Scientist: The site on this AraC family transcriptional regulator from Phytoactinopolyspora surrounds a patch of histidine, tyrosine and small residues with charged side chains, mostly arginines. How does a minibinder satisfy those charges while fitting against the rings?

The target sequence is: MLDDAIGPDGQPVPDLELDLDVPDYVEHALRIIHKNPTEVISTAQLAQQVSIGERSLQLRFKRHLGVTPMAYVRAVRLDRIREILIDSRPGHGPTLDRISREWGFNHYGHFAAEYRNRFGERPNETLRRRPDATAT

The starting binder is: FSEELEEAFEIVEDMSPKEFFRFIDRLEEKIREKYDEGSDEFQVIMELVGIIRYYWLYVMGLEEEAAEVLENAAETWDEDQDENAEKLLKLIR

A model of the two together, with the target as the first chain:
């Protein structure tokens, strides 16, 4: 299932699940990424899994999605982290350092900068924006 | 960016990969010892460390996305980052 909300160049992608003659390689790579984004650690590895050259996969991702494969992987990881933070209860969620590492961010600073860049707020601000339990 | 962050850029831009990775690891360790993860200071300072790491990757030509990340960071630079850049520079020195 493709994530239309992250069209990288602002171009909505038509439904790739319908009988479009979309290159199998991109659709296959997207399925791999969305199933387990933390297991995709390099474009070379992903290209091998879908049986094309690394350069070809880069070009197809740029052409169809407007981003590199690893930029797409990191965006999926960030989206998954944000979903977890939104669903967490105050005082009961994992630490930000731990969750970032669980989703493959080996440097918290990169996670923090990319998170703010993507969502316009810091991870701890997402935690604080949750509805006030006393507001109802 | 602030003068303090630009000084940090100058400190790292000539580092080899081995020197840089050791520098960043030590810096992050100091930050975790001094600041609680949930504090606003920690969040902003670690964000700045991420910007410094992207700058080094950009200078080395190692990460295609680094230029875009740096451009977005400059566009969203704010007062909290200014204040915390001084704190970070003190840990670097």
């Amino acid at each position: 299932m493709l994530d239309d909300a992250i069209g990288p160049d602002g171009q909505p992608v038509p439904d790739l699940e319908l009988d479009l003659d979309v290159p199998d390689y991109v659709e296959h790579a997207l399925r791999i990424i969305h199933k387990n984004p933390t297991e995709v650690i390099s474009t070379a590895q992903l290209a091998q899994q879908v049986s094309i050259g690394e350069r070809s996969l880069q070009l197809r991702f740029k052409r169809h999605l407007g981003v590199t494969p690893m930029a797409y992987v990191r965006a999926v990881r960030l989206d998954r982290i944000r979903e977890i933070l939104i669903d967490s209860r105050p005082g009961h969620g994992p630490t930000l350092d731990r969750i970032s590492r669980e989703w493959g961010f080996n440097h918290y600073g990169h996670f923090a900068a990319e998170y703010r860049n993507r969502f316009g707020e810091r991870p701890n601000e997402t935690l604080r924006r949750r509805p006030d339990a006393t507001a109802t | 960016f602030s003068e303090e962050l630009e000084e940090a850029f100058e400190i790292v831009e000539d580092m080899s990969p081995k020197e840089f990775f050791r520098f960043i690891d030590r810096l992050e360790e100091k930050i975790r010892e001094k600041y609680d993860e949930g504090s606003d200071e920690f969040q902003v300072i670690m964000e700045l460390v991420g910007i410094i790491r992207y700058y080094w990757l950009y200078v080395m030509g190692l990460e295609e996305e680094a230029a875009e990340v740096l451009e977005n960071a400059a566009e969203t630079w704010d007062e909290d980052q200014d204040e915390n850049a001084e704190k970070l520079l003190k840990l670097i020195r």

Colleague: It starts with acidic residues facing the arginines and its third helix across the patch. All structures and binding outcomes here come from computation, not experiment. Each candidate is compared with the template, the best design so far.

Scientist: Take E47T+Y54R, in helix 3. Binder Glu47 forms salt bridges with target Arg116 and Arg122, while binder Tyr54 lies against target His110 and hydrogen-bonds to Glu114.

Colleague: Predicted binding is greatly reduced, and no reliable bound arrangement emerges. Threonine lacks glutamate's reach and charge, and arginine adds positive charge near a basic surface. Either could be responsible.

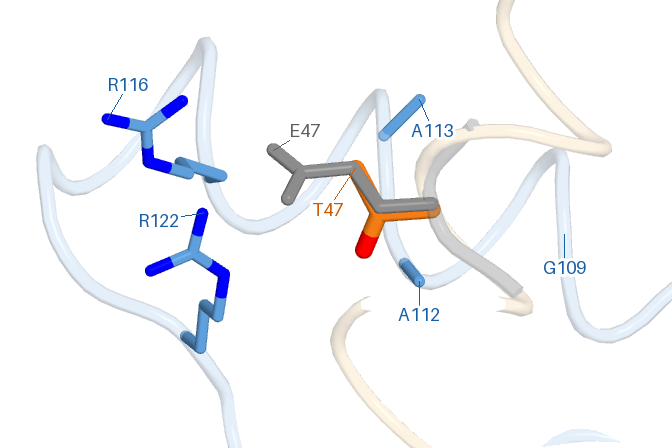
E47T is overlaid on the template's pose near target Arg116 and Arg122, with the old side chain gray, the new one orange and target residues blue. Throughout, dashed lines are the polar contacts of just the one model drawn; the text follows the consensus of the predictions, so the two can differ.

Scientist: What about Y54L+E68K? That replaces the same tyrosine, plus binder Glu68 in helix 4, which has no steady partner.

Colleague: The pair is predicted to be advantageous and becomes the template. Leu54 keeps the contact with target His110 but not Glu114, and binder Glu65 gains a hydrogen bond to the target's Thr68 backbone. Lys68 sits near target Lys62, hardly an obvious benefit. Leucine may fit better, but neither replacement is isolated.

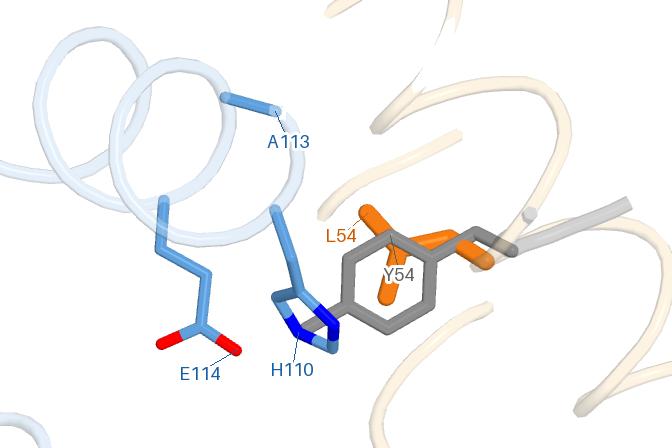
Y54L is shown with target His110, Ala113 and Glu114.

Scientist: In Q43K+E65D, binder Gln43 in helix 3 hydrogen-bonds to target Tyr108 and touches Asn124. Glu65, in helix 4, meets target Lys62, Thr68 and Ala71.

Colleague: This is predicted to be severely damaging, leaving the binder's placement uncertain. Lysine may suit the glutamine's polar niche poorly, though the shorter acid could also contribute.

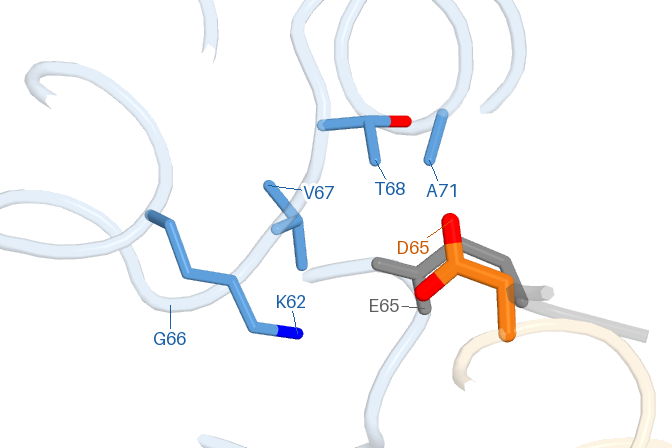
E65D is overlaid on the template's pose near target Lys62, Thr68 and Ala71.

Scientist: And R32E+F42R? Binder Arg32, in helix 2, pairs with target Asp97 close to Arg101. Binder Phe42, in helix 3, just grazes target Tyr108.

Colleague: Predicted binding is sharply reduced, with no trustworthy complex to inspect. Plausibly, Asp97 repels the new glutamate, or arginine is unwelcome where the phenyl ring sits.

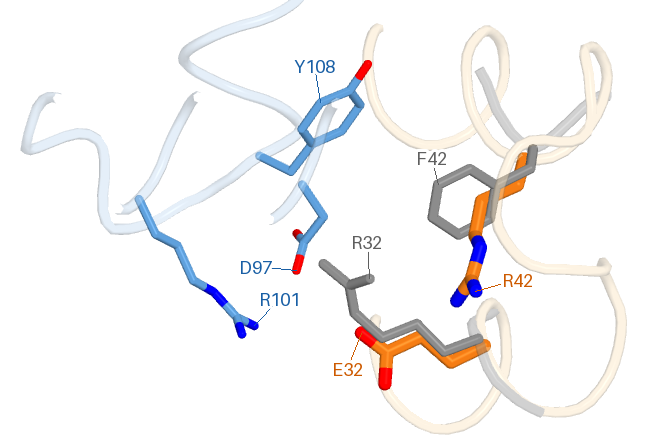
R32E+F42R is overlaid on the template's pose beside target Asp97, Arg101 and Tyr108.

Scientist: V69L+N72A changes two helix 4 residues touching target Asn117, with binder Asn72 also hydrogen-bonding to it.

Colleague: The combination is predicted to be very damaging, and its docking is unresolved. Alanine's side chain cannot make that bond, and leucine may crowd the spot, but their effects cannot be separated.

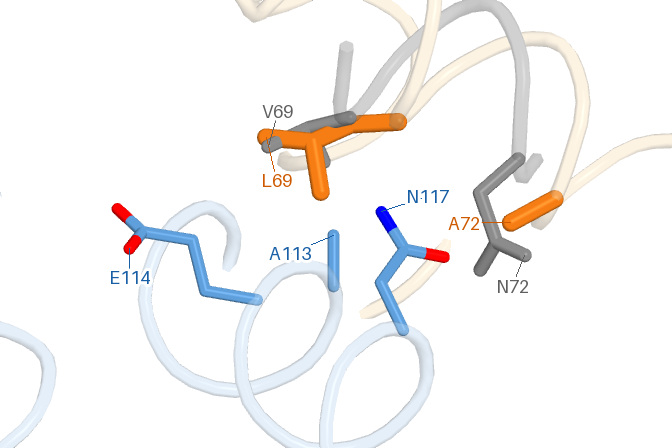
V69L+N72A appears with target Ala113, Glu114 and Asn117.

Scientist: How does E63R fare? Binder Glu63, in the loop before helix 4, forms a salt bridge with target Arg74.

Colleague: On this template, predicted binding is greatly reduced, and the binder finds no convincing position. Turning attraction to Arg74 into repulsion probably carries a cost that this candidate cannot offset.

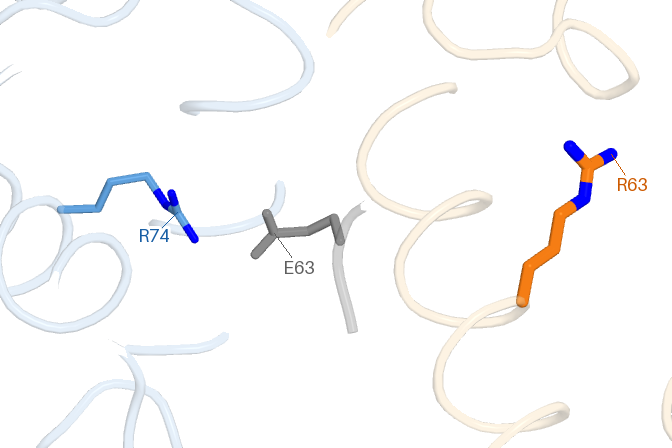
E63R is overlaid on the template's pose beside target Arg74.

Scientist: Consider N72D alone, at the binder amide that hydrogen-bonds to target Asn117.

Colleague: It is predicted to be damaging. Asp72 still touches Asn117 but loses the bond, perhaps because aspartate cannot donate one. Binder Val69 and Thr76 gain hydrogen bonds, while Glu65 and Gln81 lose theirs.

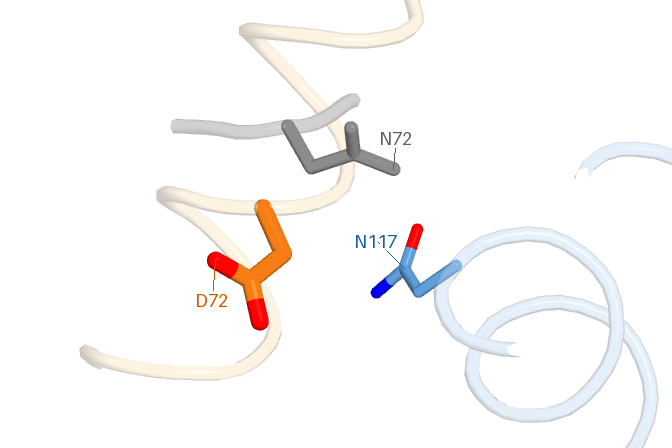
N72D is shown next to target Asn117.

Scientist: What of V44Y? Binder Val44, in helix 3, rests against target Arg122.

Colleague: Predicted binding is strongly reduced. Tyrosine still meets Arg122, but binder Asp78 loses its salt bridge to target Arg116, and binder Asn72 and Glu65 lose hydrogen bonds. The bulky ring seems to shift the wider interface.

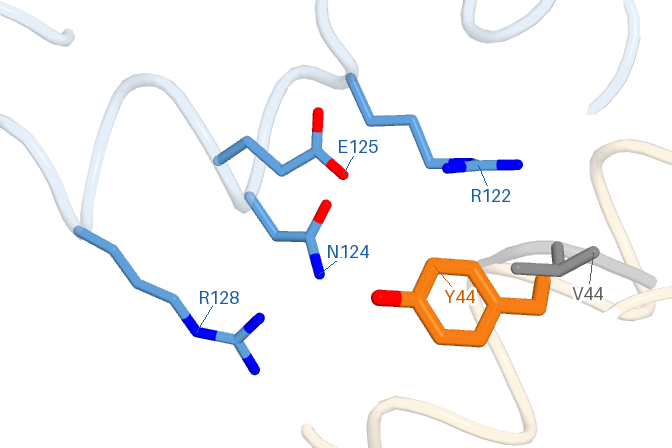
V44Y appears among target Arg122, Asn124, Glu125 and Arg128.

Scientist: E65Q puts an amide in place of the binder acid that pairs with target Lys62 and contacts Thr68 and Ala71.

Colleague: That is predicted to be highly damaging. Gln65 trades all those partners for contact with target Val67. Since the size hardly changes, the charge probably matters.

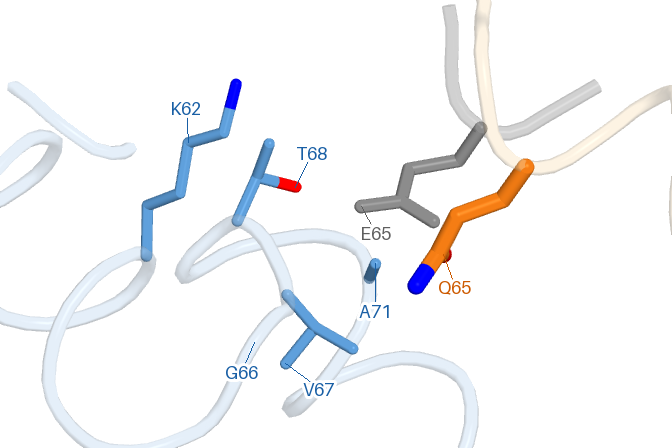
E65Q is shown with target Lys62, Val67, Thr68 and Ala71.

Scientist: And E63I+D80N? Binder Glu63 pairs with target Arg74, whereas binder Asp80, in helix 5, only brushes target Arg122.

Colleague: Predicted binding is much reduced, without a dependable bound structure. Isoleucine offers no polar substitute for the salt bridge, a plausible cause, although both replacements remove negative charge.

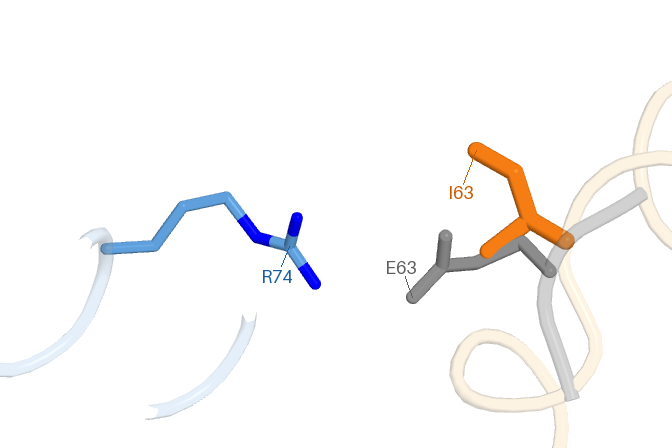
E63I is shown beside target Arg74.

Scientist: Then R53L+E65V. Binder Arg53, in helix 3, touches target His107 and hydrogen-bonds to His110. Glu65 has its Lys62, Thr68 and Ala71 contacts.

Colleague: Together they are predicted to be severely damaging, and the binder cannot be placed with confidence. Both become nonpolar, so lost polar interactions at either position could explain it.

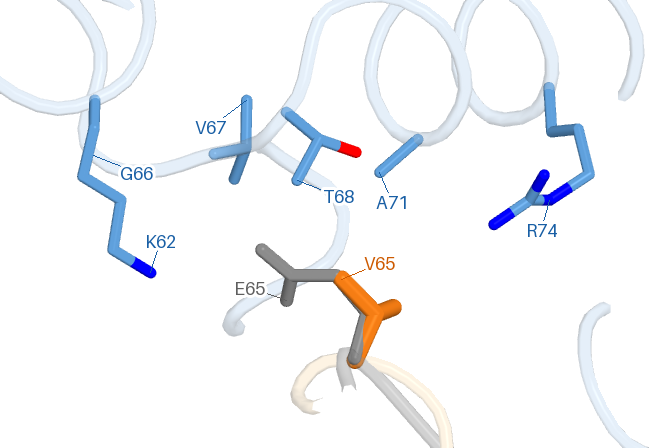
E65V is overlaid on the template's pose near target Lys62, Thr68 and Ala71.

Scientist: What happens with R32W+E65Q, at the binder's salt bridges to target Asp97 and Lys62?

Colleague: Predicted binding is reduced. Trp32 lies against Asp97, Gln65 touches target Thr68 and Ala71, and binder Arg53 gains a hydrogen bond to target His107. Both bridges are gone, yet the loss is milder than with E65Q alone, so tryptophan may partly compensate.

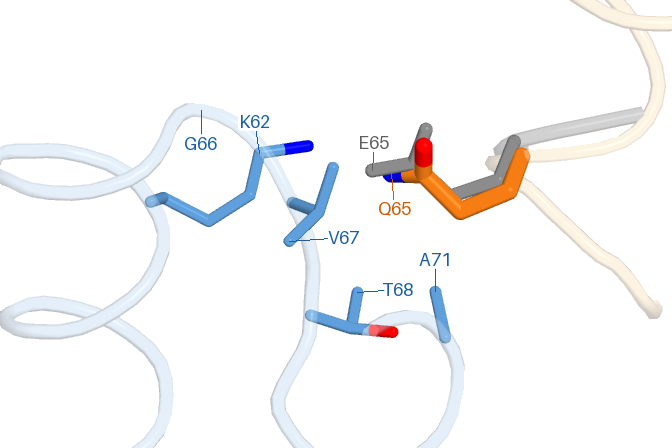
E65Q appears with target Lys62, Thr68 and Ala71.

Scientist: How about R53H, at the binder arginine that meets target His107 and His110?

Colleague: Predicted binding is improved, making this the template. His53 nestles against both histidines without arginine's hydrogen bond. In helix 2, binder Phe21 now touches His107, Asp25 hydrogen-bonds to it, and Glu28 bonds to the target's Tyr108 backbone. The shorter side chain may let that helix settle closer, outweighing the loss of Glu65's bond to Thr68 and some packing by binder Asn72.

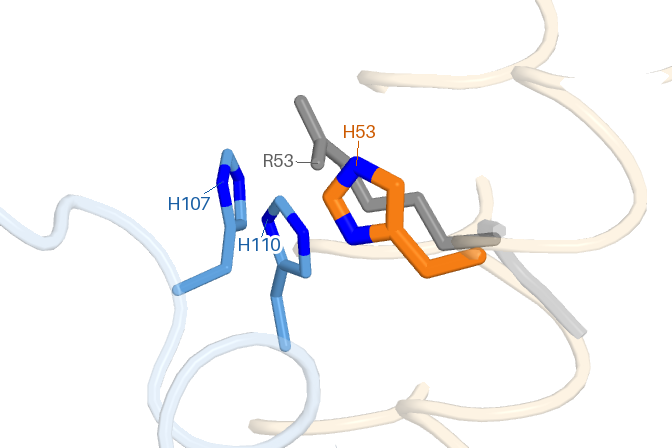
R53H is shown with target His107 and His110.

Scientist: From there, take E63R+E65D. Binder Glu63 pairs with target Arg74, and Glu65 pairs with target Lys62 while touching Ala71.

Colleague: The pair is predicted to be tolerated, and the template stays. Arg63 lies against Arg74 despite their like charges, hydrogen-bonds to target His110 and forms a salt bridge with target Glu114. Asp65 takes over pairing with Arg74. The new partnerships apparently balance the old.

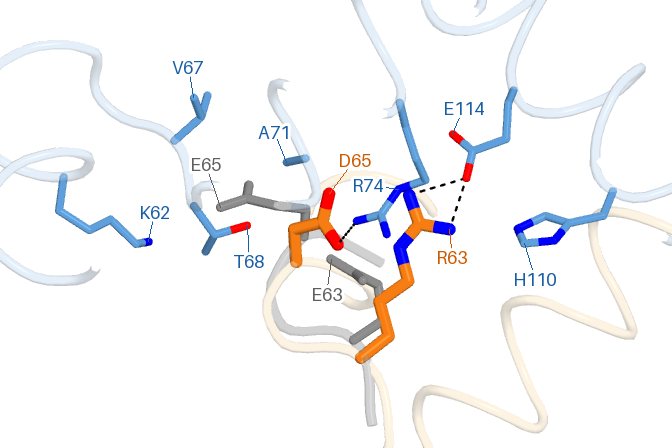
E63R+E65D appears with target Lys62, Arg74, His110 and Glu114.

Scientist: And E63R by itself, replacing Arg74's partner now that the binder carries His53?

Colleague: Predicted binding is essentially unchanged, so it isn't kept. Arg63 again reaches His110 and Glu114, while binder Glu65 picks up Arg74. Only position 53 distinguishes this from the earlier E63R candidate, suggesting that His53 permits a rearrangement that Arg53 does not.

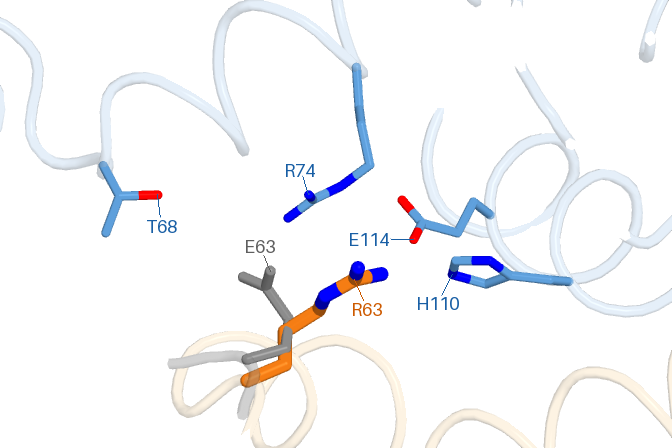
E63R is shown with target Arg74, His110 and Glu114.

Scientist: What about E65D alone, shortening the binder acid at target Lys62 and Ala71?

Colleague: It is predicted to be tolerated, without displacing the template. Asp65 gives up Lys62 but keeps Ala71 and hydrogen-bonds to target Thr68 through both side chain and backbone, probably an even exchange.

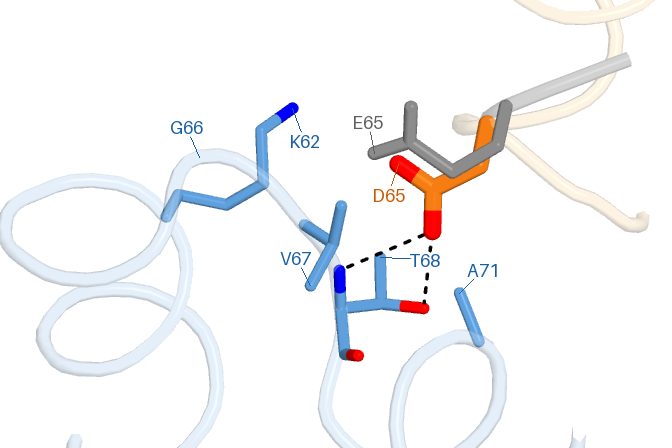
E65D appears beside target Lys62, Thr68 and Ala71.

Scientist: And D25S+E63R? Binder Asp25 hydrogen-bonds to target His107, and Glu63 has its bridge to Arg74.

Colleague: Here predicted binding is reduced. Ser25 has no steady contact, binder Phe21 leaves His107, and binder Glu28 loses its bonds to the target backbone. Arg63 still pairs with Glu114. Because E63R alone is tolerated on this template, D25S is the likely cause, perhaps by loosening helix 2.

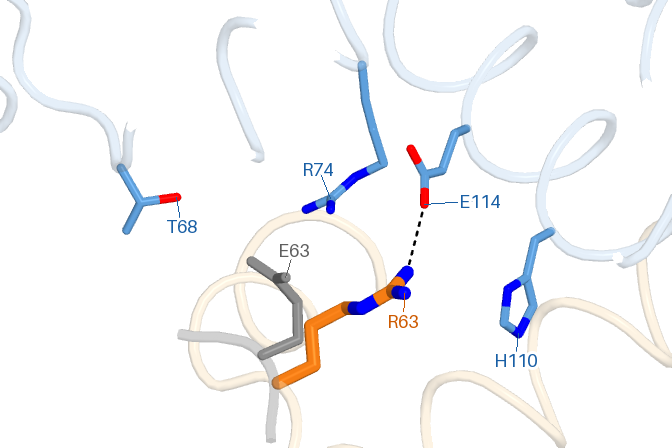
E63R is shown near target Thr68, Arg74, His110 and Glu114.

Scientist: Which design comes out best?

Colleague: The one carrying R53H+Y54L+E68K, whose predicted binding is greatly improved over the start, with a confidently modelled interface.

Its sequence is: FSEELEEAFEIVEDMSPKEFFRFIDRLEEKIREKYDEGSDEFQVIMELVGIIHLYWLYVMGLEEEAAKVLENAAETWDEDQDENAEKLLKLIR

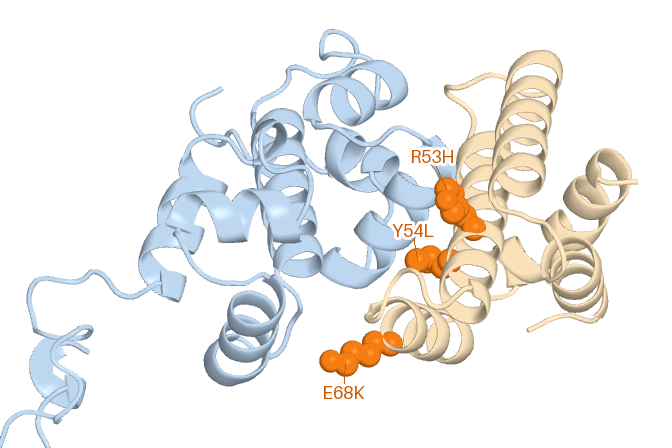
The whole final complex shows the target in pale blue and the binder in pale orange, with side chains that differ from the start as orange spheres.

Scientist: So what does this target want from a binder?

Colleague: The predictions favor histidine at binder position 53 against target His107 and His110, supported by Phe21, Asp25 and Glu28. Leucine at 54 sits alongside, though its benefit is never separated from Lys68's.

Around that center, they favor acids facing the target's positive charges: binder Glu47 and Asp78 at Arg116 and Arg122, Asp40 at Arg128, and Glu63 through Glu65 at Arg74 and Lys62. Position 65 accepts either acid in the best design, while 63 accepts arginine only with His53 present. Binder amides Gln43 and Asn72 supply hydrogen bonds to target Tyr108 and Asn117. Some of these roles rest only on modelled contacts or paired replacements.

The predictions disfavor a bulky ring in place of Val44, a neutral residue at 65, an acid at 72, and giving up Asp25's hydrogen bond.